# A nanobody against a DUF2087 domain protein

The target is a DUF2087 domain-containing protein from an unclassified Chloroflexota bacterium, and the sequence used here may be just one domain of it. The site combines a largely hydrophobic helical surface with a neighboring loop that carries both an aspartate and an arginine.

Target sequence: MARLAPTPEEAKTLRSYLVDGRLTTIPAHEKKRRIVLRFLLERVFTEDRDYPEKEVNQRLALFHPDVASLRRYLVDGGHADREGGTYRRRGFRPEAPPTGT

Starting nanobody (VHH): EVQLVESGGGLVQPGGSLRLSCAASGRTFSIGVMGWFRQAPGQEREFVALITRRGGKTDYSDSAKGRFTISRDNAKNTVYLQMNSLKPEDTGVYFCAALTVGDDYKIYWGQGTQVTVSS

Predicted starting complex, target first:
């Protein structure tokens, strides 16, 4: 599922914001926030399809209670597109489907 | 690779209590956070409570604080939700959730157990 492993520095950032996989705070610093948002994007939008907002909310809630801010950051940061009540991961082009589903 | 099975739901009068259980099986060694969500008819699934594996840190929704207690038994890979002072607004399907840690950080959901608080 994960398309790219994080760099060592990205992994360090993720470890500093995650306890048992749960986000302790949303990073204020944009560079660190982008790392966290990409991590969330890959775990919430696991398929190349539209997701209703309720599905996005229930998945994000495991990572942090402020799902509304996370949804806004994902859209504002260019990670996902919102249309009406649905969300779609931006740039979910598989690198090619040589590894199956 | 992780399966979650909820139990303990049922019909209860306002002011009553229920204890929900969720047993995890499969590759349970990688489970970190476990928690409970609920969904009333026609509404979004909403967060109720969660508990971390390490340190047992808990977090609760505003509606759950003071009435619900989450706990876990890591040896049994089971999470519990003690629900006291139940209100009709607590009616819904309660879902167990688990987040695996390490490389994949994958979310697993149970099938849900119905809780009905009827006056």
């Amino acid at each position: 599922m994960a398309r790219l492993a994080p760099t060592p520095e990205e992994a360090k950032t993720l470890r500093s914001y995650l306890v048992d996989g749960r986000l302790t705070t949303i990073p204020a610093h944009e560079k660190k926030r982008r790392i966290v948002l990409r991590f969330l994007l890959e775990r919430v939008f696991t398929e190349d399809r539209d997701y209703p907002e309720k599905e996005v909310n229930q998945r994000l809630a495991l990572f942090h209670p402020d799902v509304a801010s996370l949804r806004r950051y994902l859209v504002d940061g260019g990670h996902a597109d919102r249309e009406g009540g649905t969300y779609r991961r931006r740039g979910f082009r598989p690198e090619a489907p040589p590894t199956g589903t | 690779e992780v399966q979650l099975v909820e139990s303990g739901g049922g019909l209860v009068q306002p002011g009553g209590s229920l204890r929900l259980s969720c047993a995890a099986s499969g590759r349970t060694f990688s489970i970190g956070v476990m928690g409970w969500f609920r969904q009333a008819p026609g509404q979004e699934r909403e967060f109720v409570a969660l508990i971390t594996r390490r340190g047992g840190k808990t977090d609760y929704s505003d509606s759950a604080k003071g009435r619900f207690t989450i706990s876990r038994d890591n040896a049994k890979n089971t999470v519990y939700l003690q629900m006291n002072s139940l209100k009709p607004e607590d009616t819904g399907v309660y879902f167990c959730a688990a987040l695996t840690v390490g490389d994949d950080y994958k979310i697993y959901w149970g099938q849900g157990t119905q809780v009905t608080v009827s006056s």

Residues are numbered sequentially along each chain, not by an antibody scheme. All structures and binding effects here are computed, not measured.

In the starting model, the binder's CDR1 and CDR2 meet target loop residues D20 and R22. CDR3 covers the target's L18, G21, F39, R43, R59, L62 and F63, while the framework reaches its K54, Q58, A61 and L62. Each mutant is compared with the parent, meaning the best design up to that point.

## CDR2 and the target's charged loop

Problem: True or false: T52N strengthens predicted binding to the target.

Solution: False; predicted binding gets weaker. In CDR2, T52 rests against target D20, whereas asparagine finds no lasting contact. Binder V33 also loses its packing on D20, and binder L50 moves from target R22 to L62. Threonine's compact, branched shape may fit beside this loop better than a polar amide does.

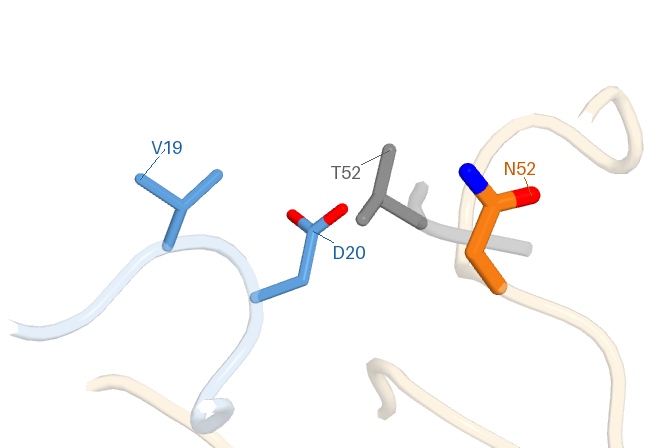
T52N near target V19 and D20, with the old side chain in gray, the new one in orange and target residues in blue. Dashes in these pictures mark polar contacts in a single prediction; the text follows the consensus of the predictions, so the two can differ.

Problem: Is the L50R version predicted to be a better binder than the parent?

Solution: No, it is modelled as a poorer binder. L50, in CDR2, lies against target R22. Arginine reaches elsewhere, hydrogen bonding to the backbone of target A61 and touching L62 and P65. Meanwhile, the salt bridge from binder D59 to target R22 disappears, as does binder R54's backbone hydrogen bond to target D20. The new contacts apparently do not repay the weakened hold on the loop.

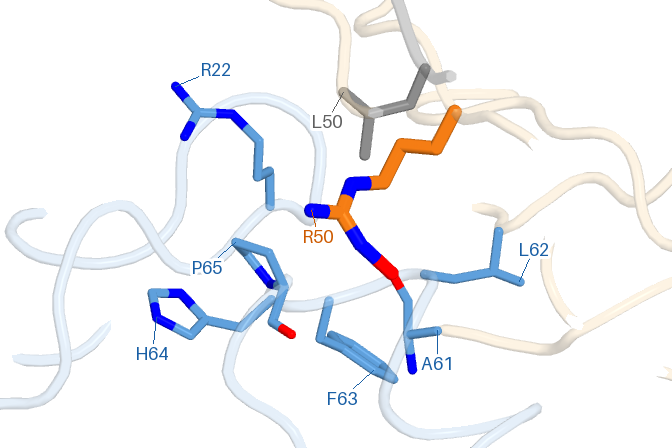
L50R with target R22, A61, L62 and P65.

## CDR3 and the neighboring loops

Problem: Would the Y105M mutant be expected to outcompete the parent for the target?

Solution: No, it would plausibly lose. The CDR3 tyrosine spreads its ring across target L18, G21, F39 and R43. With methionine, the complex cannot be modelled reliably. A thin, flexible side chain probably covers this patch less well than a broad aromatic face.

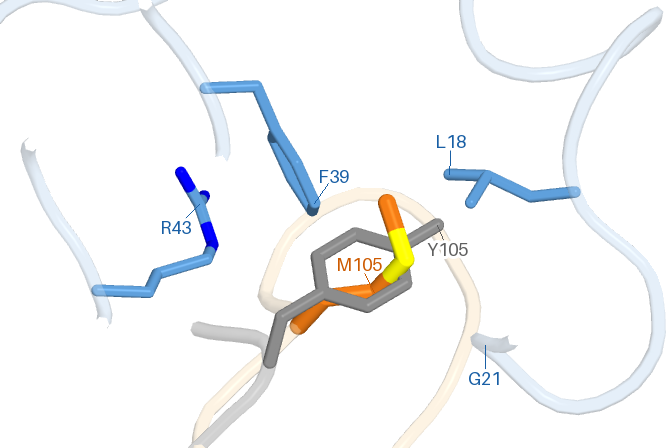
Y105M with target L18, G21, F39 and R43.

Problem: In a word or two, what is the predicted binding consequence of G32K/D104R?

Solution: Steep decline. In the parent, G32 of CDR1 only grazes target D20, and D104 of CDR3 only grazes target R43. The mutant has no dependable binding mode. Arginine might repel R43, or lysine might disturb a loop shape that needs glycine, but the effects cannot be separated.

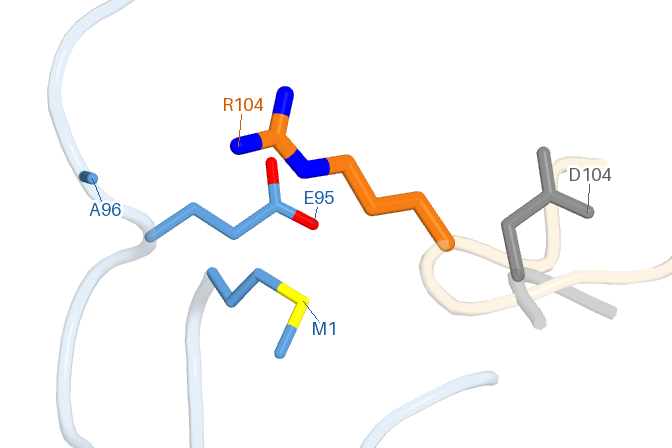
D104R with target M1, E95 and A96.

Problem: True or false: T52K improves predicted binding.

Solution: False; computed binding weakens. Lysine might seem a natural partner for target D20, which the CDR2 threonine touches. Instead it settles against target R22, bringing two positive charges together, and binder Y105 loses contact with target R43. Repulsion is a likely contributor.

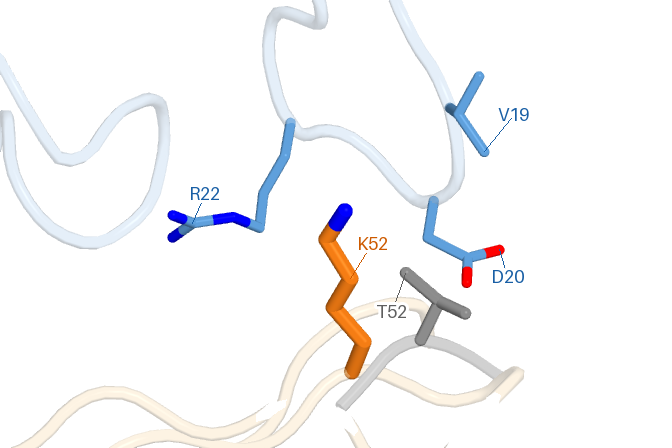
T52K with target V19, D20 and R22.

Problem: Does D59K/Y105K make a better predicted binder than the parent?

Solution: No, a far poorer one in the model. Binder D59, in CDR2, forms a salt bridge with target R22, and binder Y105 covers the patch around target F39 and R43. No trustworthy complex emerges with the two lysines. Each puts positive charge where a target arginine is close by, so either could be responsible.

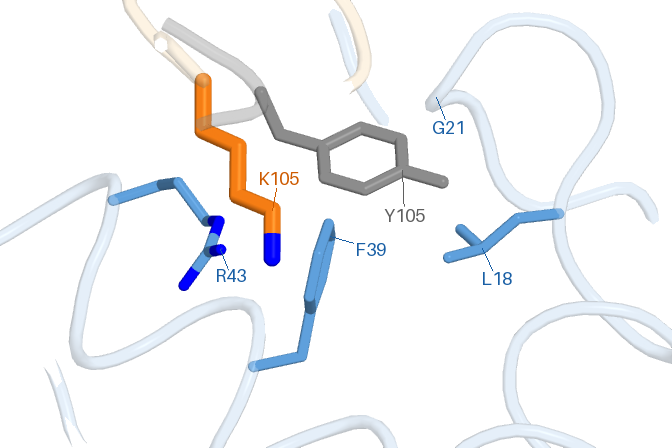
Y105K with target L18, G21, F39 and R43.

Problem: Would G55L/Y105W be expected to outcompete the parent?

Solution: Yes, plausibly it would. G55 in CDR2 has no consistent contact, while leucine rests on target D20 and makes a backbone hydrogen bond to it. Tryptophan keeps all of the tyrosine's partners and adds target F63, suggesting that the larger ring fills the patch more fully. Binder T52 gains a hydrogen bond to D20 as binder V33 and R53 lose theirs. Credit cannot be divided between the substitutions, and both pass into the new parent.

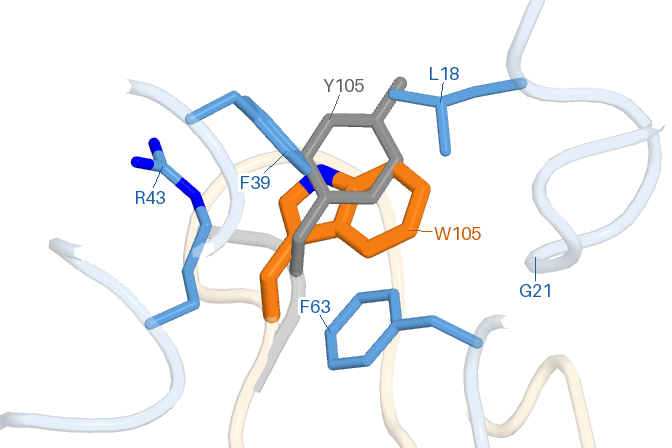
Y105W with target L18, G21, F39, R43 and F63.

Problem: Briefly, what does R53Y/D59E do to predicted binding?

Solution: Improvement. Both positions are in CDR2. Residue 53 only brushes target D20, whether arginine or tyrosine. Glutamate at 59 preserves the salt bridge with target R22 and, being one carbon longer, also reaches target P65. That contact offers an explanation, though Y53 may contribute too. Both substitutions are carried forward.

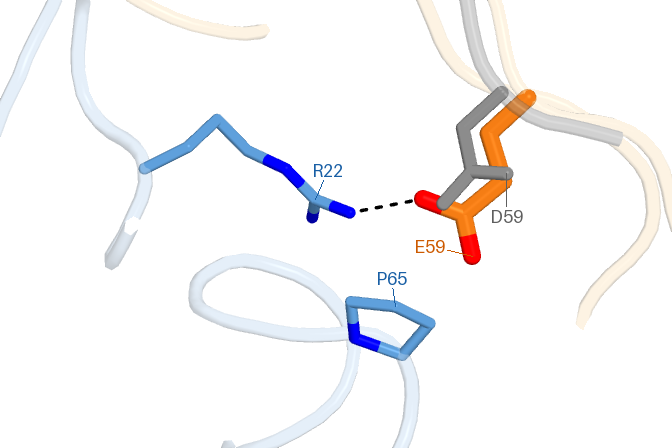
D59E with target R22 and P65.

## Around the target's L62 and R22

Problem: True or false: L99F strengthens predicted binding.

Solution: False; predicted binding gets much weaker. L99 in CDR3 nestles against target L62 and F63, and phenylalanine leaves the binder without a convincing placement. Both side chains are hydrophobic, so the trouble is probably shape: a rigid ring may not fit where leucine does.

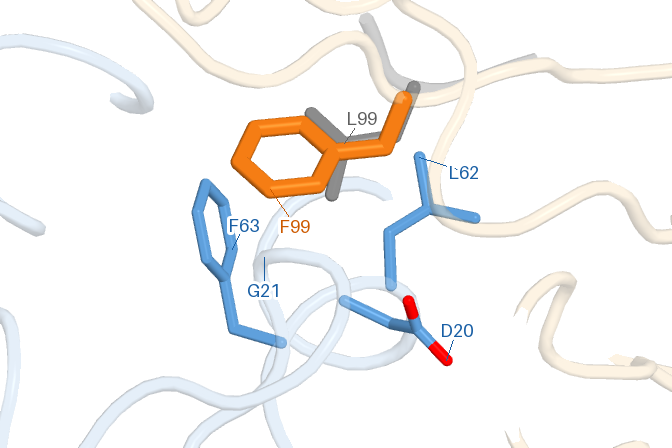
L99F with target D20, G21, L62 and F63.

Problem: Is the L50F/A97V version a better binder than the parent in the model?

Solution: No, it is predicted to be much poorer. Binder L50 touches target R22, and A97 at the base of CDR3 touches target L62. With both enlarged, the binding mode becomes uncertain. Crowding is a reasonable guess, although it could arise at either position.

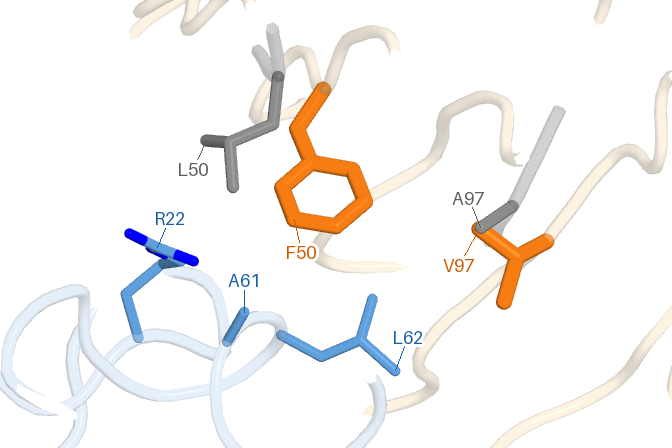
L50F/A97V with target R22, A61 and L62.

Problem: Would E59M be expected to outcompete the parent?

Solution: No, it would plausibly lose by a wide margin. Methionine retains the CDR2 glutamate's contact with target P65 but cannot form its salt bridge with target R22. Because this is a lone substitution of similar length, it points strongly to the negative charge as what matters here.

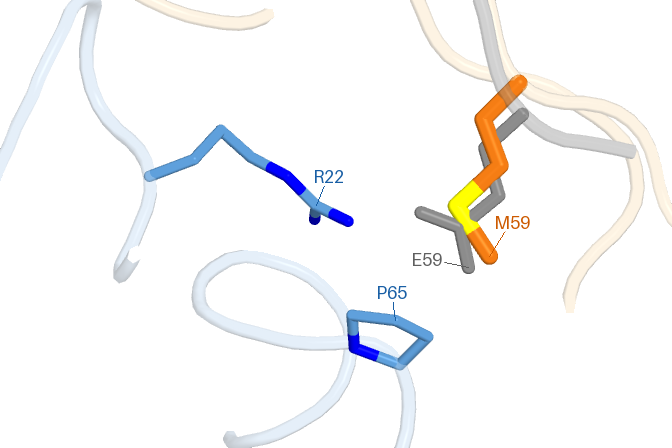
E59M with target R22 and P65.

Problem: In a word or two, how does L55E/E59V affect predicted binding?

Solution: Sharp decline. At binder position 55, glutamate gives up leucine's packing and backbone hydrogen bond and scarcely meets target D20, perhaps because both are acidic. Valine at 59 loses target P65 and the salt bridge with R22. Binder T52's hydrogen bond to D20 also goes, and a few added CDR3 contacts do not compensate. Given E59M, the missing salt bridge could explain much of this.

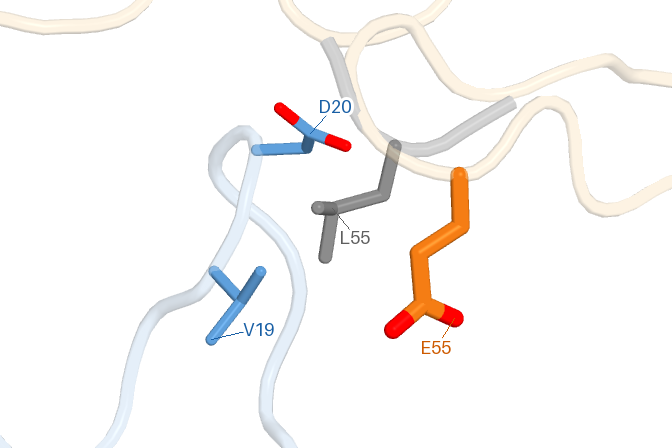
L55E with target V19 and D20.

Problem: True or false: L50Y/I107D improves predicted binding.

Solution: False; computed binding is far weaker. In the parent, L50 lies on target R22, and I107 of CDR3 lies on target R59 and L62. The mutant cannot be placed with confidence. Aspartate could in principle pair with the target's R59, but it removes a hydrophobic partner for L62. The ring at 50 is also suspect, as in L50F/A97V.

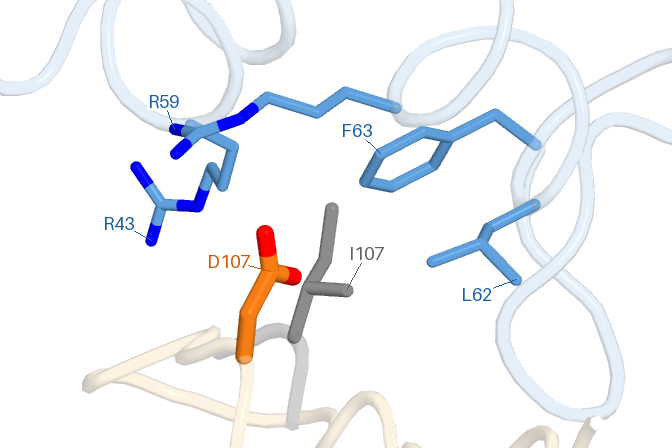
I107D with target R43, R59, L62 and F63.

Problem: Is L99Y/D103W predicted to bind better than the parent?

Solution: No, it is modelled as a far poorer binder. Both positions are in CDR3, where L99 meets target L62 and F63 and D103 has no regular partner. No reliable complex results. The tyrosine may be enough to explain this, since phenylalanine alone has a similar effect, so little can be concluded about W103.

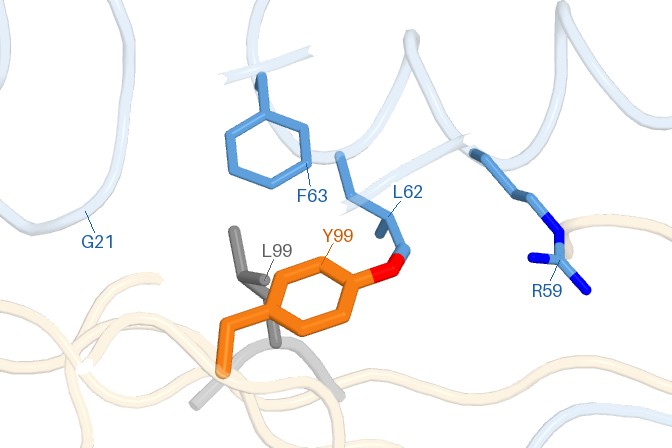
L99Y with target G21, R59, L62 and F63.

## Where CDR2 and CDR3 flank the loop

Problem: Would T52V be expected to outcompete the parent?

Solution: Yes, plausibly it would. In this parent, T52 hydrogen bonds to target D20 and touches both D20 and R22. Valine, nearly the same shape but without the hydroxyl, keeps only the R22 contact. Binder R54 trades its backbone hydrogen bond to D20 for a salt bridge, and binder L55 lets go of D20. In CDR3, L99 gains target G21 and D104 gains a salt bridge with target R3. A small branched side chain seems to matter more here than a hydrogen bond. This mutant becomes the parent.

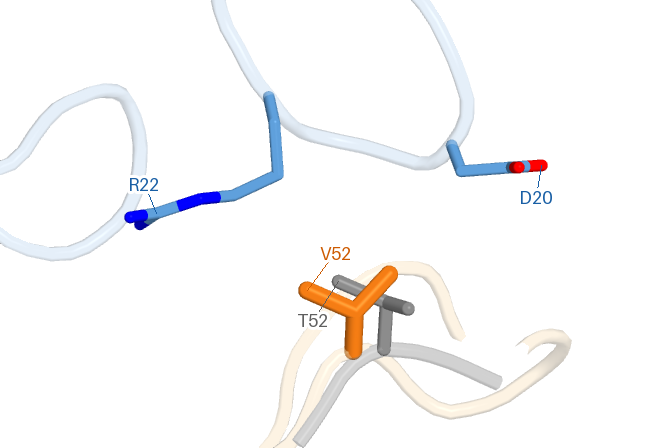
T52V with target D20 and R22.

Problem: In brief, what is the predicted binding consequence of A97Y?

Solution: Severe decline. The alanine's methyl group sits against target L62, and with tyrosine the model finds no credible arrangement. There is probably too little room at the base of CDR3, which would also fit the result for L50F/A97V.

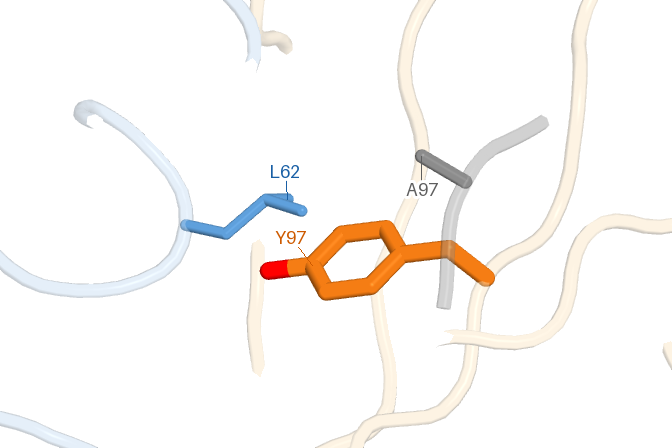
A97Y with target L62.

Problem: True or false: E59D/W105Y strengthens predicted binding.

Solution: False; predicted binding gets weaker. Both substitutions restore starting residues. Aspartate keeps the salt bridge with target R22 but no longer reaches P65. Tyrosine holds target G21 and F39 and picks up R43, but loses L18 and F63. Binder V33 also parts from target G21 and R22. The larger pair appears to cover the site better, though their separate shares remain unknown.

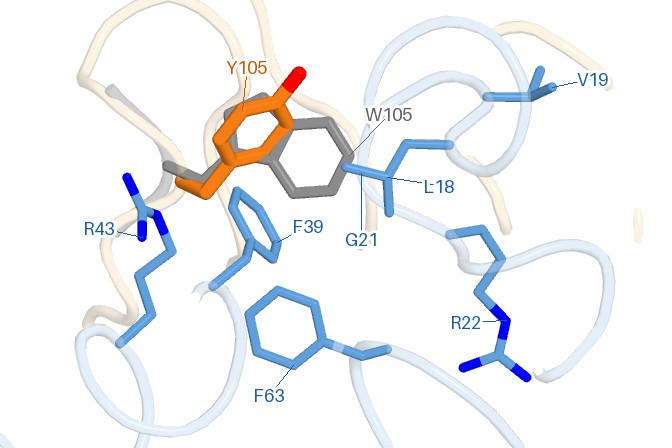
W105Y with target L18, G21, F39, R43 and F63.

Problem: Does V52A/D104M make a better predicted binder than the parent?

Solution: No, a much poorer one in the model. Binder V52 leans on target R22, while binder D104 now forms salt bridges with target R3 and R43. The mutant's position on the target is unresolved. Alanine may leave a gap and methionine cannot pair with either arginine, so both losses could count.

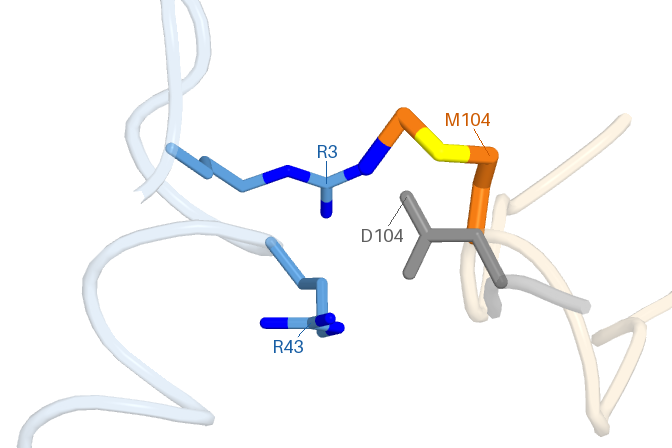
D104M with target R3 and R43.

Problem: Would L99G/I107Y be expected to outcompete the parent?

Solution: No, it would plausibly lose badly. In CDR3, L99 touches target G21, L62 and F63, and I107 touches target R59 and L62. The mutant yields no dependable complex. Glycine removes a hydrophobic side chain and loosens the loop, while tyrosine may be too bulky, but neither is tested alone.

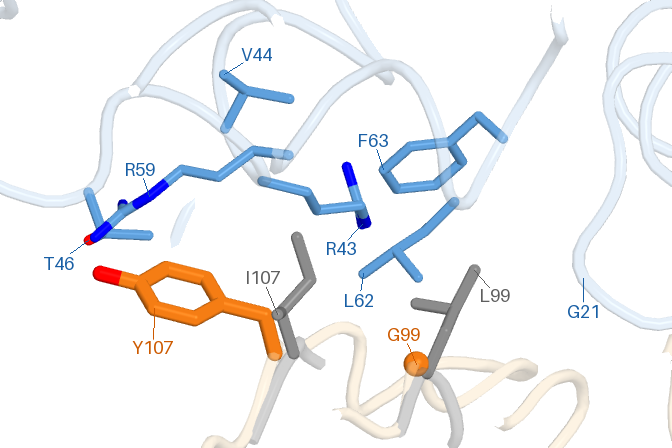
L99G/I107Y laid onto the parent's pose, with target G21, R59, L62 and F63.

## The interface as a whole

The best design carries T52V/R53Y/G55L/D59E/Y105W. It is predicted to bind far better than the starting nanobody, and its interface is modelled with confidence.

Final sequence: EVQLVESGGGLVQPGGSLRLSCAASGRTFSIGVMGWFRQAPGQEREFVALIVYRLGKTEYSDSAKGRFTISRDNAKNTVYLQMNSLKPEDTGVYFCAALTVGDDWKIYWGQGTQVTVSS

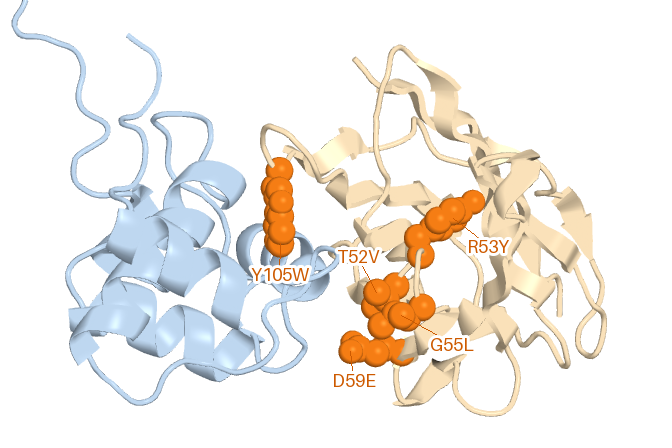
The whole final complex, with the target in pale blue, the binder in pale orange and side chains that differ from the start as orange spheres.

At the target's charged loop, the predictions favor an acid at binder position 59 to pair with target R22, probably best as glutamate, which also reaches P65. They favor leucine at binder 50 and a small, branched, nonpolar residue at 52, both resting on R22. Binder R54 supplies a positive partner for target D20. Binder Y53 and L55 arrive only alongside other substitutions and make no firm contact in the final model, so their value is uncertain.

On the hydrophobic surface, the predictions favor a broad aromatic at binder 105, apparently tryptophan, over target L18, G21, F39 and F63. Around target L62 they favor the binder's small A97 and aliphatic L99 and I107. Binder D104 suits target R3 and R43, although the evidence for positions 104 and 107 comes only from double mutants. The framework's F37, E44, R45 and W109 complete the interface around target K54, Q58 and L62 and remain untested.

The predictions argue against neutralizing binder position 59, adding positive charge near target R22, dropping the aromatic ring at binder 105, or putting rings at binder 97, 99 and possibly 50.